Engineer: The target is the phosphohistidine phosphatase SixA from Puniceicoccales, possibly just one domain of it: MRLYLLRHAEASYDAPSDSERELTPKGEKSIEKLCGLLKPKEFGDLLAVHHSTLLRAKQTAQLFREGLGLSIPQIEIAGLAPENDPLALLSFLHGSDKDLMIVGHNPHLSILTAWLLTGNPSADCIDFKKSGLLCLERGSGPSFRRPAGVWVLSWFLTNNPVSN

The starting design is an 85-residue minibinder: MSSSEREFLDSEEAMRIIKKVKDLAENLGDEELEREVIEILRKLMRKLSVEGAESMMYVFLAILYNAGKEKVAEALYEEFEREKS

In silico complex, binder last:
Amino acid sequence: MRLYLLRHAEASYDAPSDSERELTPKGEKSIEKLCGLLKPKEFGDLLAVHHSTLLRAKQTAQLFREGLGLSIPQIEIAGLAPENDPLALLSFLHGSDKDLMIVGHNPHLSILTAWLLTGNPSADCIDFKKSGLLCLERGSGPSFRRPAGVWVLSWFLTNNPVSN
Amino acid sequence: MSSSEREFLDSEEAMRIIKKVKDLAENLGDEELEREVIEILRKLMRKLSVEGAESMMYVFLAILYNAGKEKVAEALYEEFEREKS
Repeated sequence: MRLYLLRHAEASYDAPSDSERELTPKGEKSIEKLCGLLKPKEFGDLLAVHHSTLLRAKQTAQLFREGLGLSIPQIEIAGLAPENDPLALLSFLHGSDKDLMIVGHNPHLSILTAWLLTGNPSADCIDFKKSGLLCLERGSGPSFRRPAGVWVLSWFLTNNPVSN
Repeated sequence: MSSSEREFLDSEEAMRIIKKVKDLAENLGDEELEREVIEILRKLMRKLSVEGAESMMYVFLAILYNAGKEKVAEALYEEFEREKS
């Protein structure tokens, strides 16, 4: 079972509220570029693209689905805002044998990733850049000693995966 | 475990319960914390499937470990296993 974590693309601060911030043209292009690095078949077991209630995450999810031609639904869920506690996702992760994707925000995604990889949500072990897509693979499920299960980083694609 | 997806769809209730257990872990001594968290788990076990309650039990273990409450986590796990069987 794979977990895909996508940080929303660049969004404008020119908005009536934080929740209404929209992707910039640069943000939109970064998702198109990301999609160009991927093959739709890599997501054959993905059930849906889940995203936060914030518009920039919704728009990122839509561009990702469209850019890869994915026919799976996009689903808005509560609890994925930057300030939300990533522990609420543990039960969601436990309940799925199929691959999952979450489009979200920092620091929420960085804390979640640190926790799944190290068991320590304060590890500060990942620089989760905008439009970054991270793939985690579950090695083993939850147990008394590892309540989040055992997770391994498979790969991480950033906005500029090859520096030039 | 068809009802396990309900923990995620009821994410606002899960967030409230997580906040409550985190607050309890911050404010209570181990003996009182143990009683309170076990009672919350028992209520969930009456409300959810075994798999759904188990999922929340692991969330509580994560909270308790991060708060340095390993003995309480052991007691909670043992209670869940006893009630499940």

Where do they meet?

Analyst: Binder helices 1 and 3 lie against the target's D85 to H94 stretch, where binder K22 forms a salt bridge with D85. Helix 3 also reaches target W115, P121 and the loop from P142 to P147, whose F144 meets helix 4 too. Every structure and binding effect here is computed, not measured. Each variant is compared with its parent, the best design so far.

Engineer: True or false: K71→D changes predicted binding very little.

Analyst: True. This helix 4 position has no stable target contact with either charge. The parent stays.

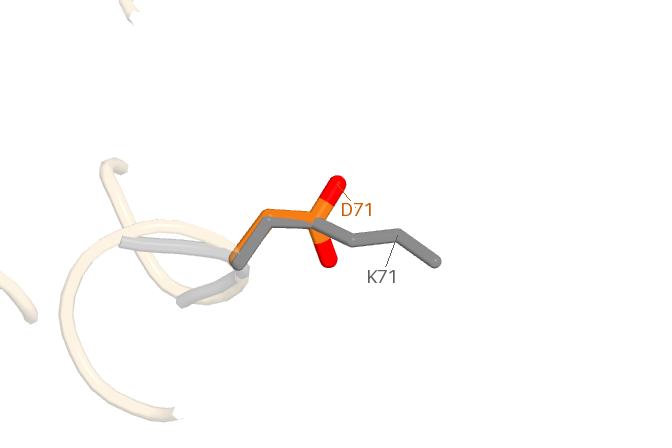
K71→D, with no target residue near enough to draw; close-ups show old side chains in gray, new ones in orange and target residues in blue. Only one of the repeated predictions is pictured each time, with dashes for its possible hydrogen bonds; the text goes by what most predictions agree on, which may be fewer bonds.

Engineer: Does V59→F hurt or help in the model?

Analyst: It hurts badly. V59, on helix 3, rests against target L90, and with phenylalanine no reliable bound arrangement emerges. The ring is probably too bulky, so valine stays.

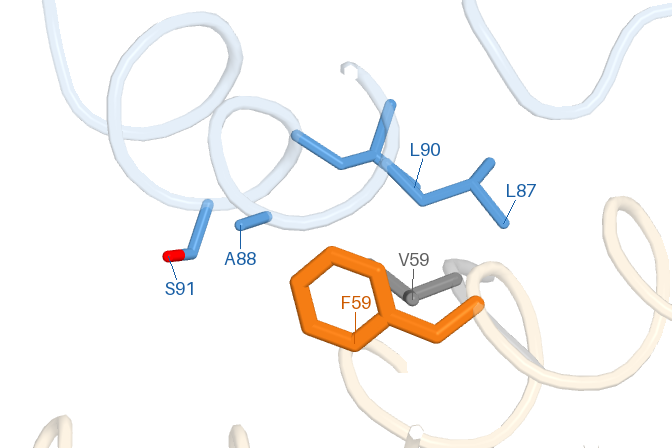
V59→F beside target L87, A88, L90 and S91.

Engineer: Tighter or looser predicted binding after E7→R + Y58→P + Y77→M?

Analyst: Far looser, and the complex cannot be placed with confidence. In the parent, loop residue E7 has no lasting contact, Y58 on helix 3 meets target H94, P142, S143 and P147, and Y77 on helix 4 meets F144. Proline in a helix is a natural suspect, but the edits are not separated. None is kept.

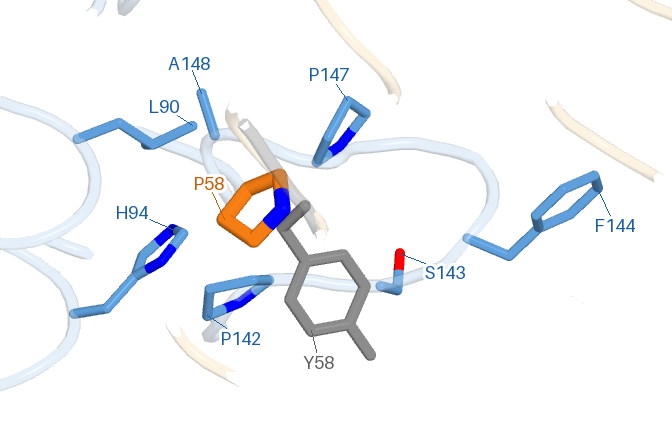
Y58→P, laid onto the parent's pose, near target H94, P142, S143, F144 and P147.

Engineer: Does the M15→G variant hold the target more tightly?

Analyst: By prediction, yes, and it becomes the parent. M15, on helix 1, lies against target G79, whereas glycine only grazes A88. Losing a contact does not explain a gain, though removing the long side chain may let the helix settle more comfortably.

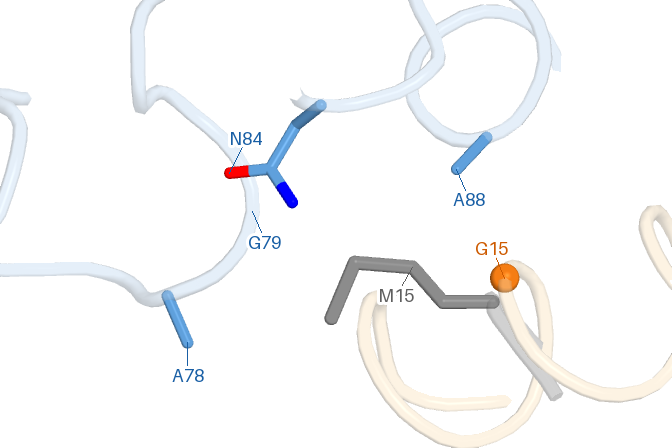
M15→G near target A78, G79, N84 and A88.

Engineer: Is it true that Y77→M alone makes little difference?

Analyst: No, predicted binding deteriorates. Both side chains touch target F144, but a flat aromatic ring may fit it better than flexible methionine does. Tyrosine stays.

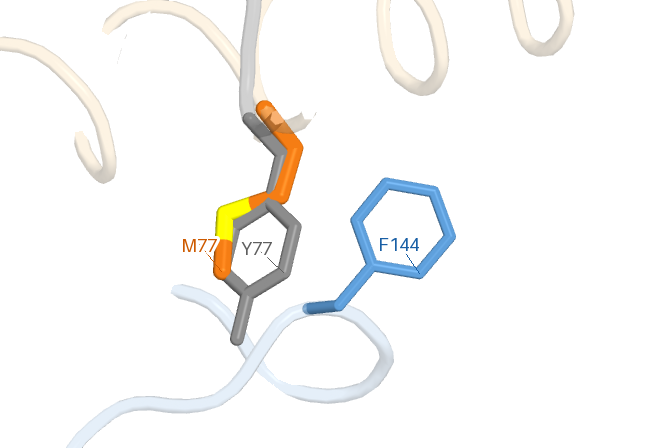
Y77→M beside target F144.

Engineer: Say whether V59→I hurts or helps.

Analyst: It is predicted to help, and is carried forward. In this parent V59 touches target L87, while isoleucine reaches both L87 and L90. One extra carbon seems to fill space between the leucines without the bulk of phenylalanine.

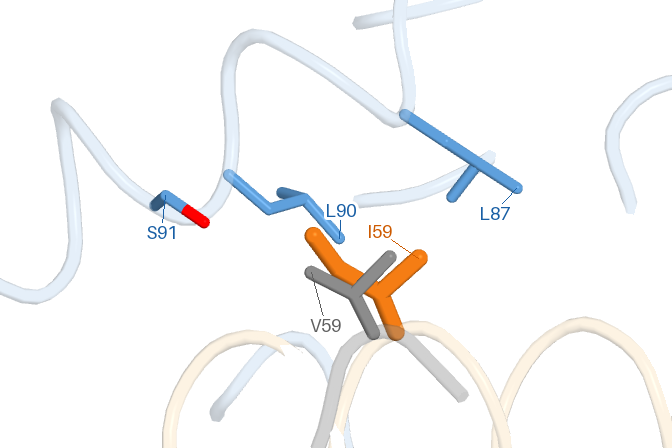
V59→I with target L87, L90 and S91.

Engineer: Tighter or looser after N66→H?

Analyst: Looser, as modelled. N66, on helix 3, sits against target W115 and P121, and histidine keeps only P121. The lost tryptophan contact may matter in this parent, which stays.

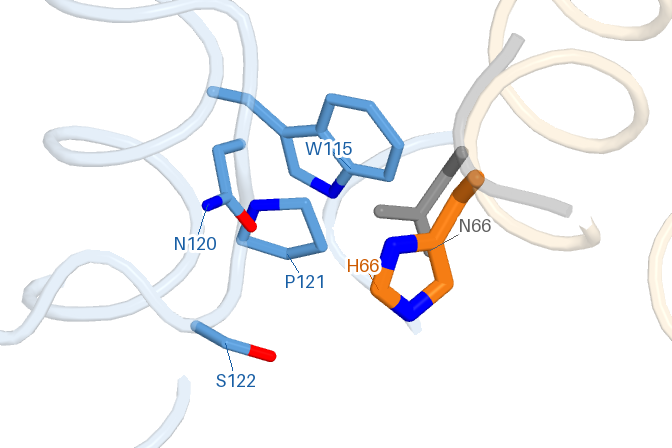
N66→H near target W115, N120, P121 and S122.

Engineer: Does S3→E + I18→V + G52→A give a firmer hold?

Analyst: No, the predicted grip loosens sharply, and the set is dropped. Loop position 3 and helix 3 position 52 have no stable contact before or after. On helix 1, I18 touches target L87 and A88, but valine holds neither. Binder S55 also loses S91, and I59 and I63 lose L87. The disturbance is broad and cannot be pinned on one edit.

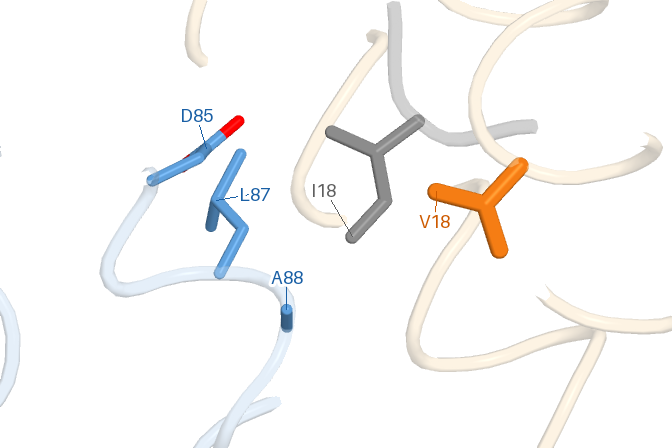
I18→V near target D85, L87 and A88.

Engineer: True or false: S11→L + S55→D + L61→S leaves binding much as it is.

Analyst: True, by prediction, so the parent stays. On helix 1, S11 only brushes target A78 and G79, while leucine engages I77, G79, L80, A88 and L89. Binder E12, A14 and I18 add contacts too. On helix 3, D55 keeps serine's contact with target S91 and hydrogen bonds to S91 and H94.

However, S61 gives up most of leucine's packing on target F144 and P147. Binder Y65 loses P147 and its hydrogen bond to the F144 backbone, and N66 loses W115. Gains and losses plausibly cancel.

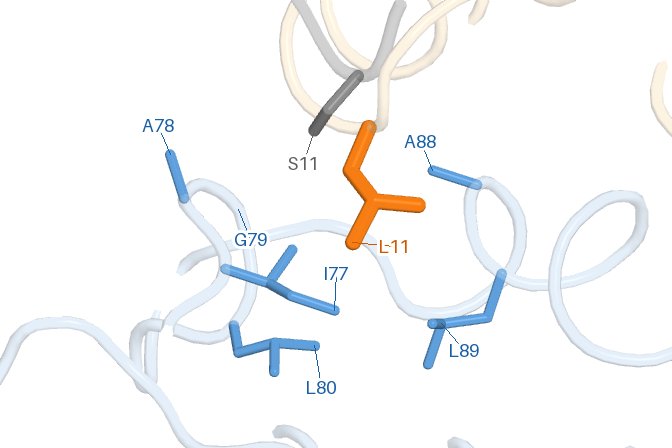
S11→L among target I77, A78, G79, L80, A88 and L89.

Engineer: Is I18→N + I59→L + E74→I a help or a hindrance?

Analyst: A large predicted hindrance, so it is discarded. N18 keeps target L87 but loses A88. L59 adds S91 to the two leucines, and position 74, on helix 4, touches F144 either way. Binder S55 loses S91 and N66 loses W115. Polar asparagine may suit its greasy surroundings poorly, but the blame could be shared.

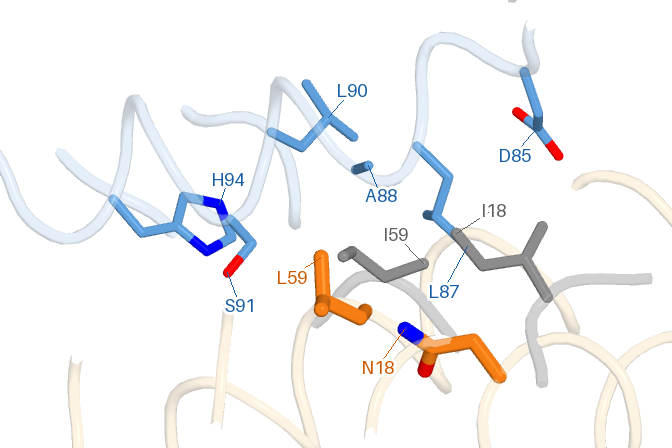
I59→L and I18→N with target D85, L87, A88, L90, S91 and H94.

Engineer: Tighter or looser after E83→L?

Analyst: Neither, really, in the model. Neither residue engages the target from this end of helix 4, and the parent is unchanged.

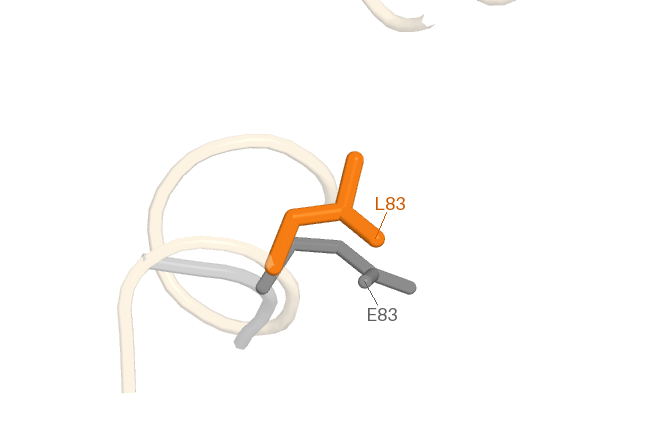
E83→L, with no target residue near enough to draw.

Engineer: Does the S3→E + S11→V + A14→T variant grip more tightly?

Analyst: The prediction says yes, and it is the new parent. E3 makes no stable contact. V11 turns serine's glancing touch into packing on target I77, G79 and A88. On helix 1, A14 just brushes A88, whereas threonine packs there and hydrogen bonds to S91.

In the binder's opening loop, F8 gains target H94 and G95, and the L9 backbone hydrogen bonds to S91. This added grip seems to outweigh S55 losing S91, and I59 and I63 losing L87, though no edit earns the credit alone.

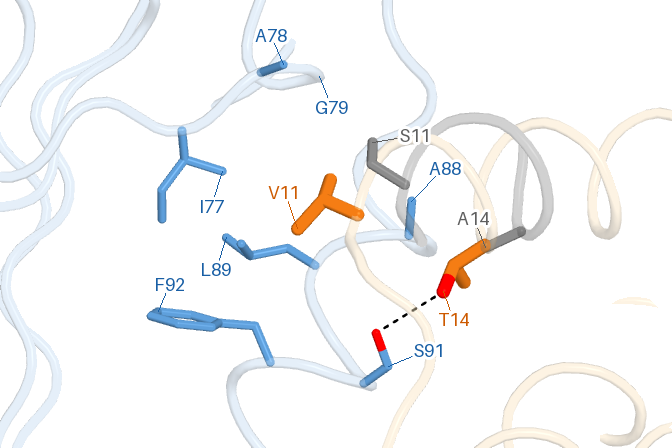
S11→V and A14→T with target I77, A78, G79, A88, L89, S91 and F92.

Engineer: True or false: E51→K hardly alters binding.

Analyst: True, as computed. This helix 3 position has no lasting contact either way. Binder I63 regains target L87, to no evident benefit, and the parent stays.

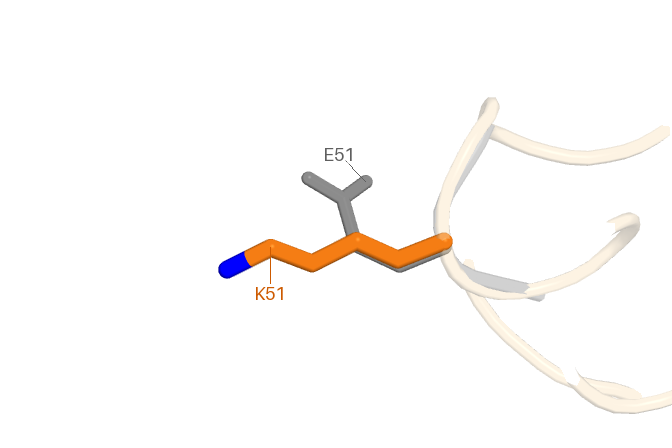
E51→K, with no target residue near enough to draw.

Engineer: Does Y58→Q hurt or help?

Analyst: It hurts predicted binding greatly and is not kept. Glutamine touches the same target P142, S143 and P147, so the contacts alone do not explain it. Aromatic rings stack well on prolines, which may be what tyrosine supplies.

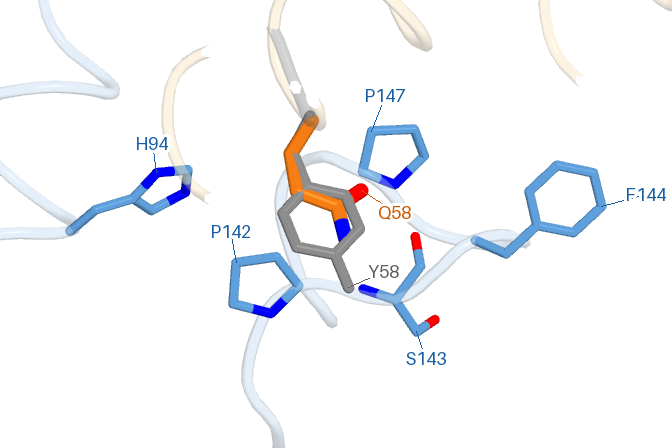
Y58→Q near target H94, P142, S143, F144 and P147.

Engineer: On the current parent, tighter or looser after N66→H?

Analyst: Predicted binding is about the same. Histidine again keeps target P121 and loses W115, so that loss is not always costly. Perhaps the added helix 1 contacts cushion it. Asparagine stays.

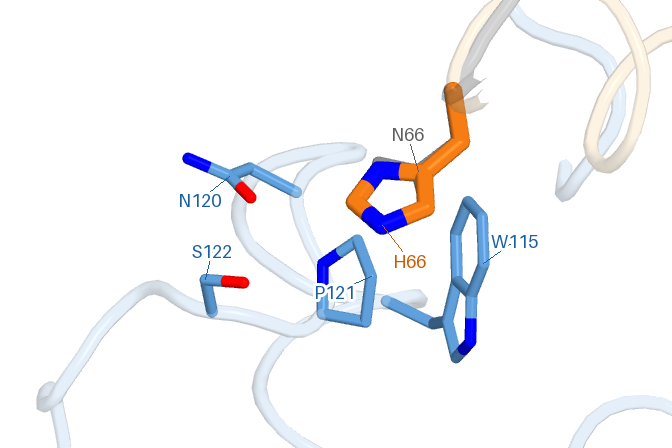
N66→H beside target W115, N120, P121 and S122.

Engineer: Does I18→V + V50→T + N66→H hold on more tightly?

Analyst: No, the modelled grip stays similar, so the parent stands. V18 keeps target D85 and L87 but loses A88, H66 again lacks W115, and position 50 on helix 3 has no stable contact. Binder I63 gains L87 as A62 loses it. Valine at 18 thus appears tolerable in this setting.

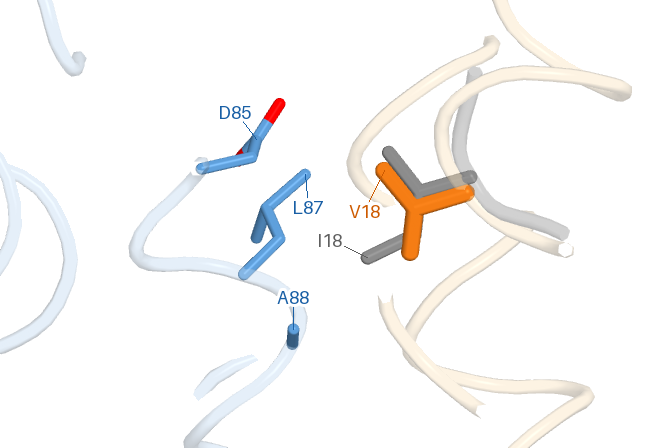
I18→V beside target D85, L87 and A88.

Engineer: Which design comes out best?

Analyst: The one carrying S3→E + S11→V + A14→T + M15→G + V59→I. It has a confidently modelled interface and is predicted to bind far better than the start: MSESEREFLDVEETGRIIKKVKDLAENLGDEELEREVIEILRKLMRKLSVEGAESMMYIFLAILYNAGKEKVAEALYEEFEREKS

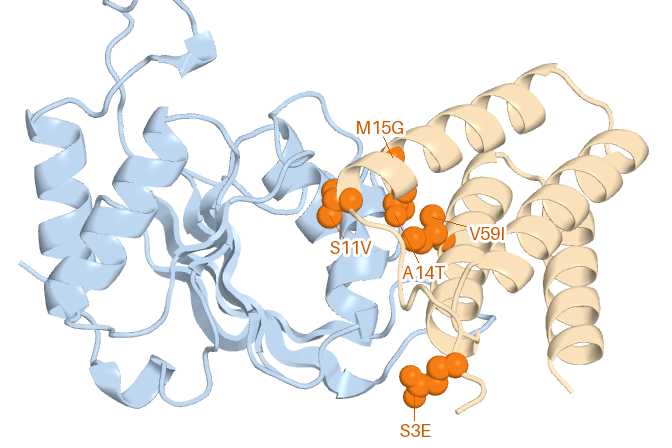
The final complex, with the target pale blue, the binder pale orange and side chains that differ from the start as orange spheres.

Engineer: What does this target want from a binder?

Analyst: Along its I77 to G95 region, the predictions favor compact, closely fitted side chains: glycine at binder 15, isoleucine at 59 and, as part of one combined change, valine at 11 and threonine at 14. A branched hydrophobic residue at 18 looks suitable. The best design also pairs K22 with target D85, and F8 and S55 with H94.

At the target's P142 to P147 loop, they favor tyrosines at binder 58 and 77, with L61 and Y65 alongside. N66, against target W115 and P121, matches or beats histidine.

They argue against phenylalanine at 59, glutamine at 58 and methionine at 77, and, less certainly, proline at 58 and asparagine at 18. Changing charge away from the interface, at 51, 71 or 83, brings no predicted gain.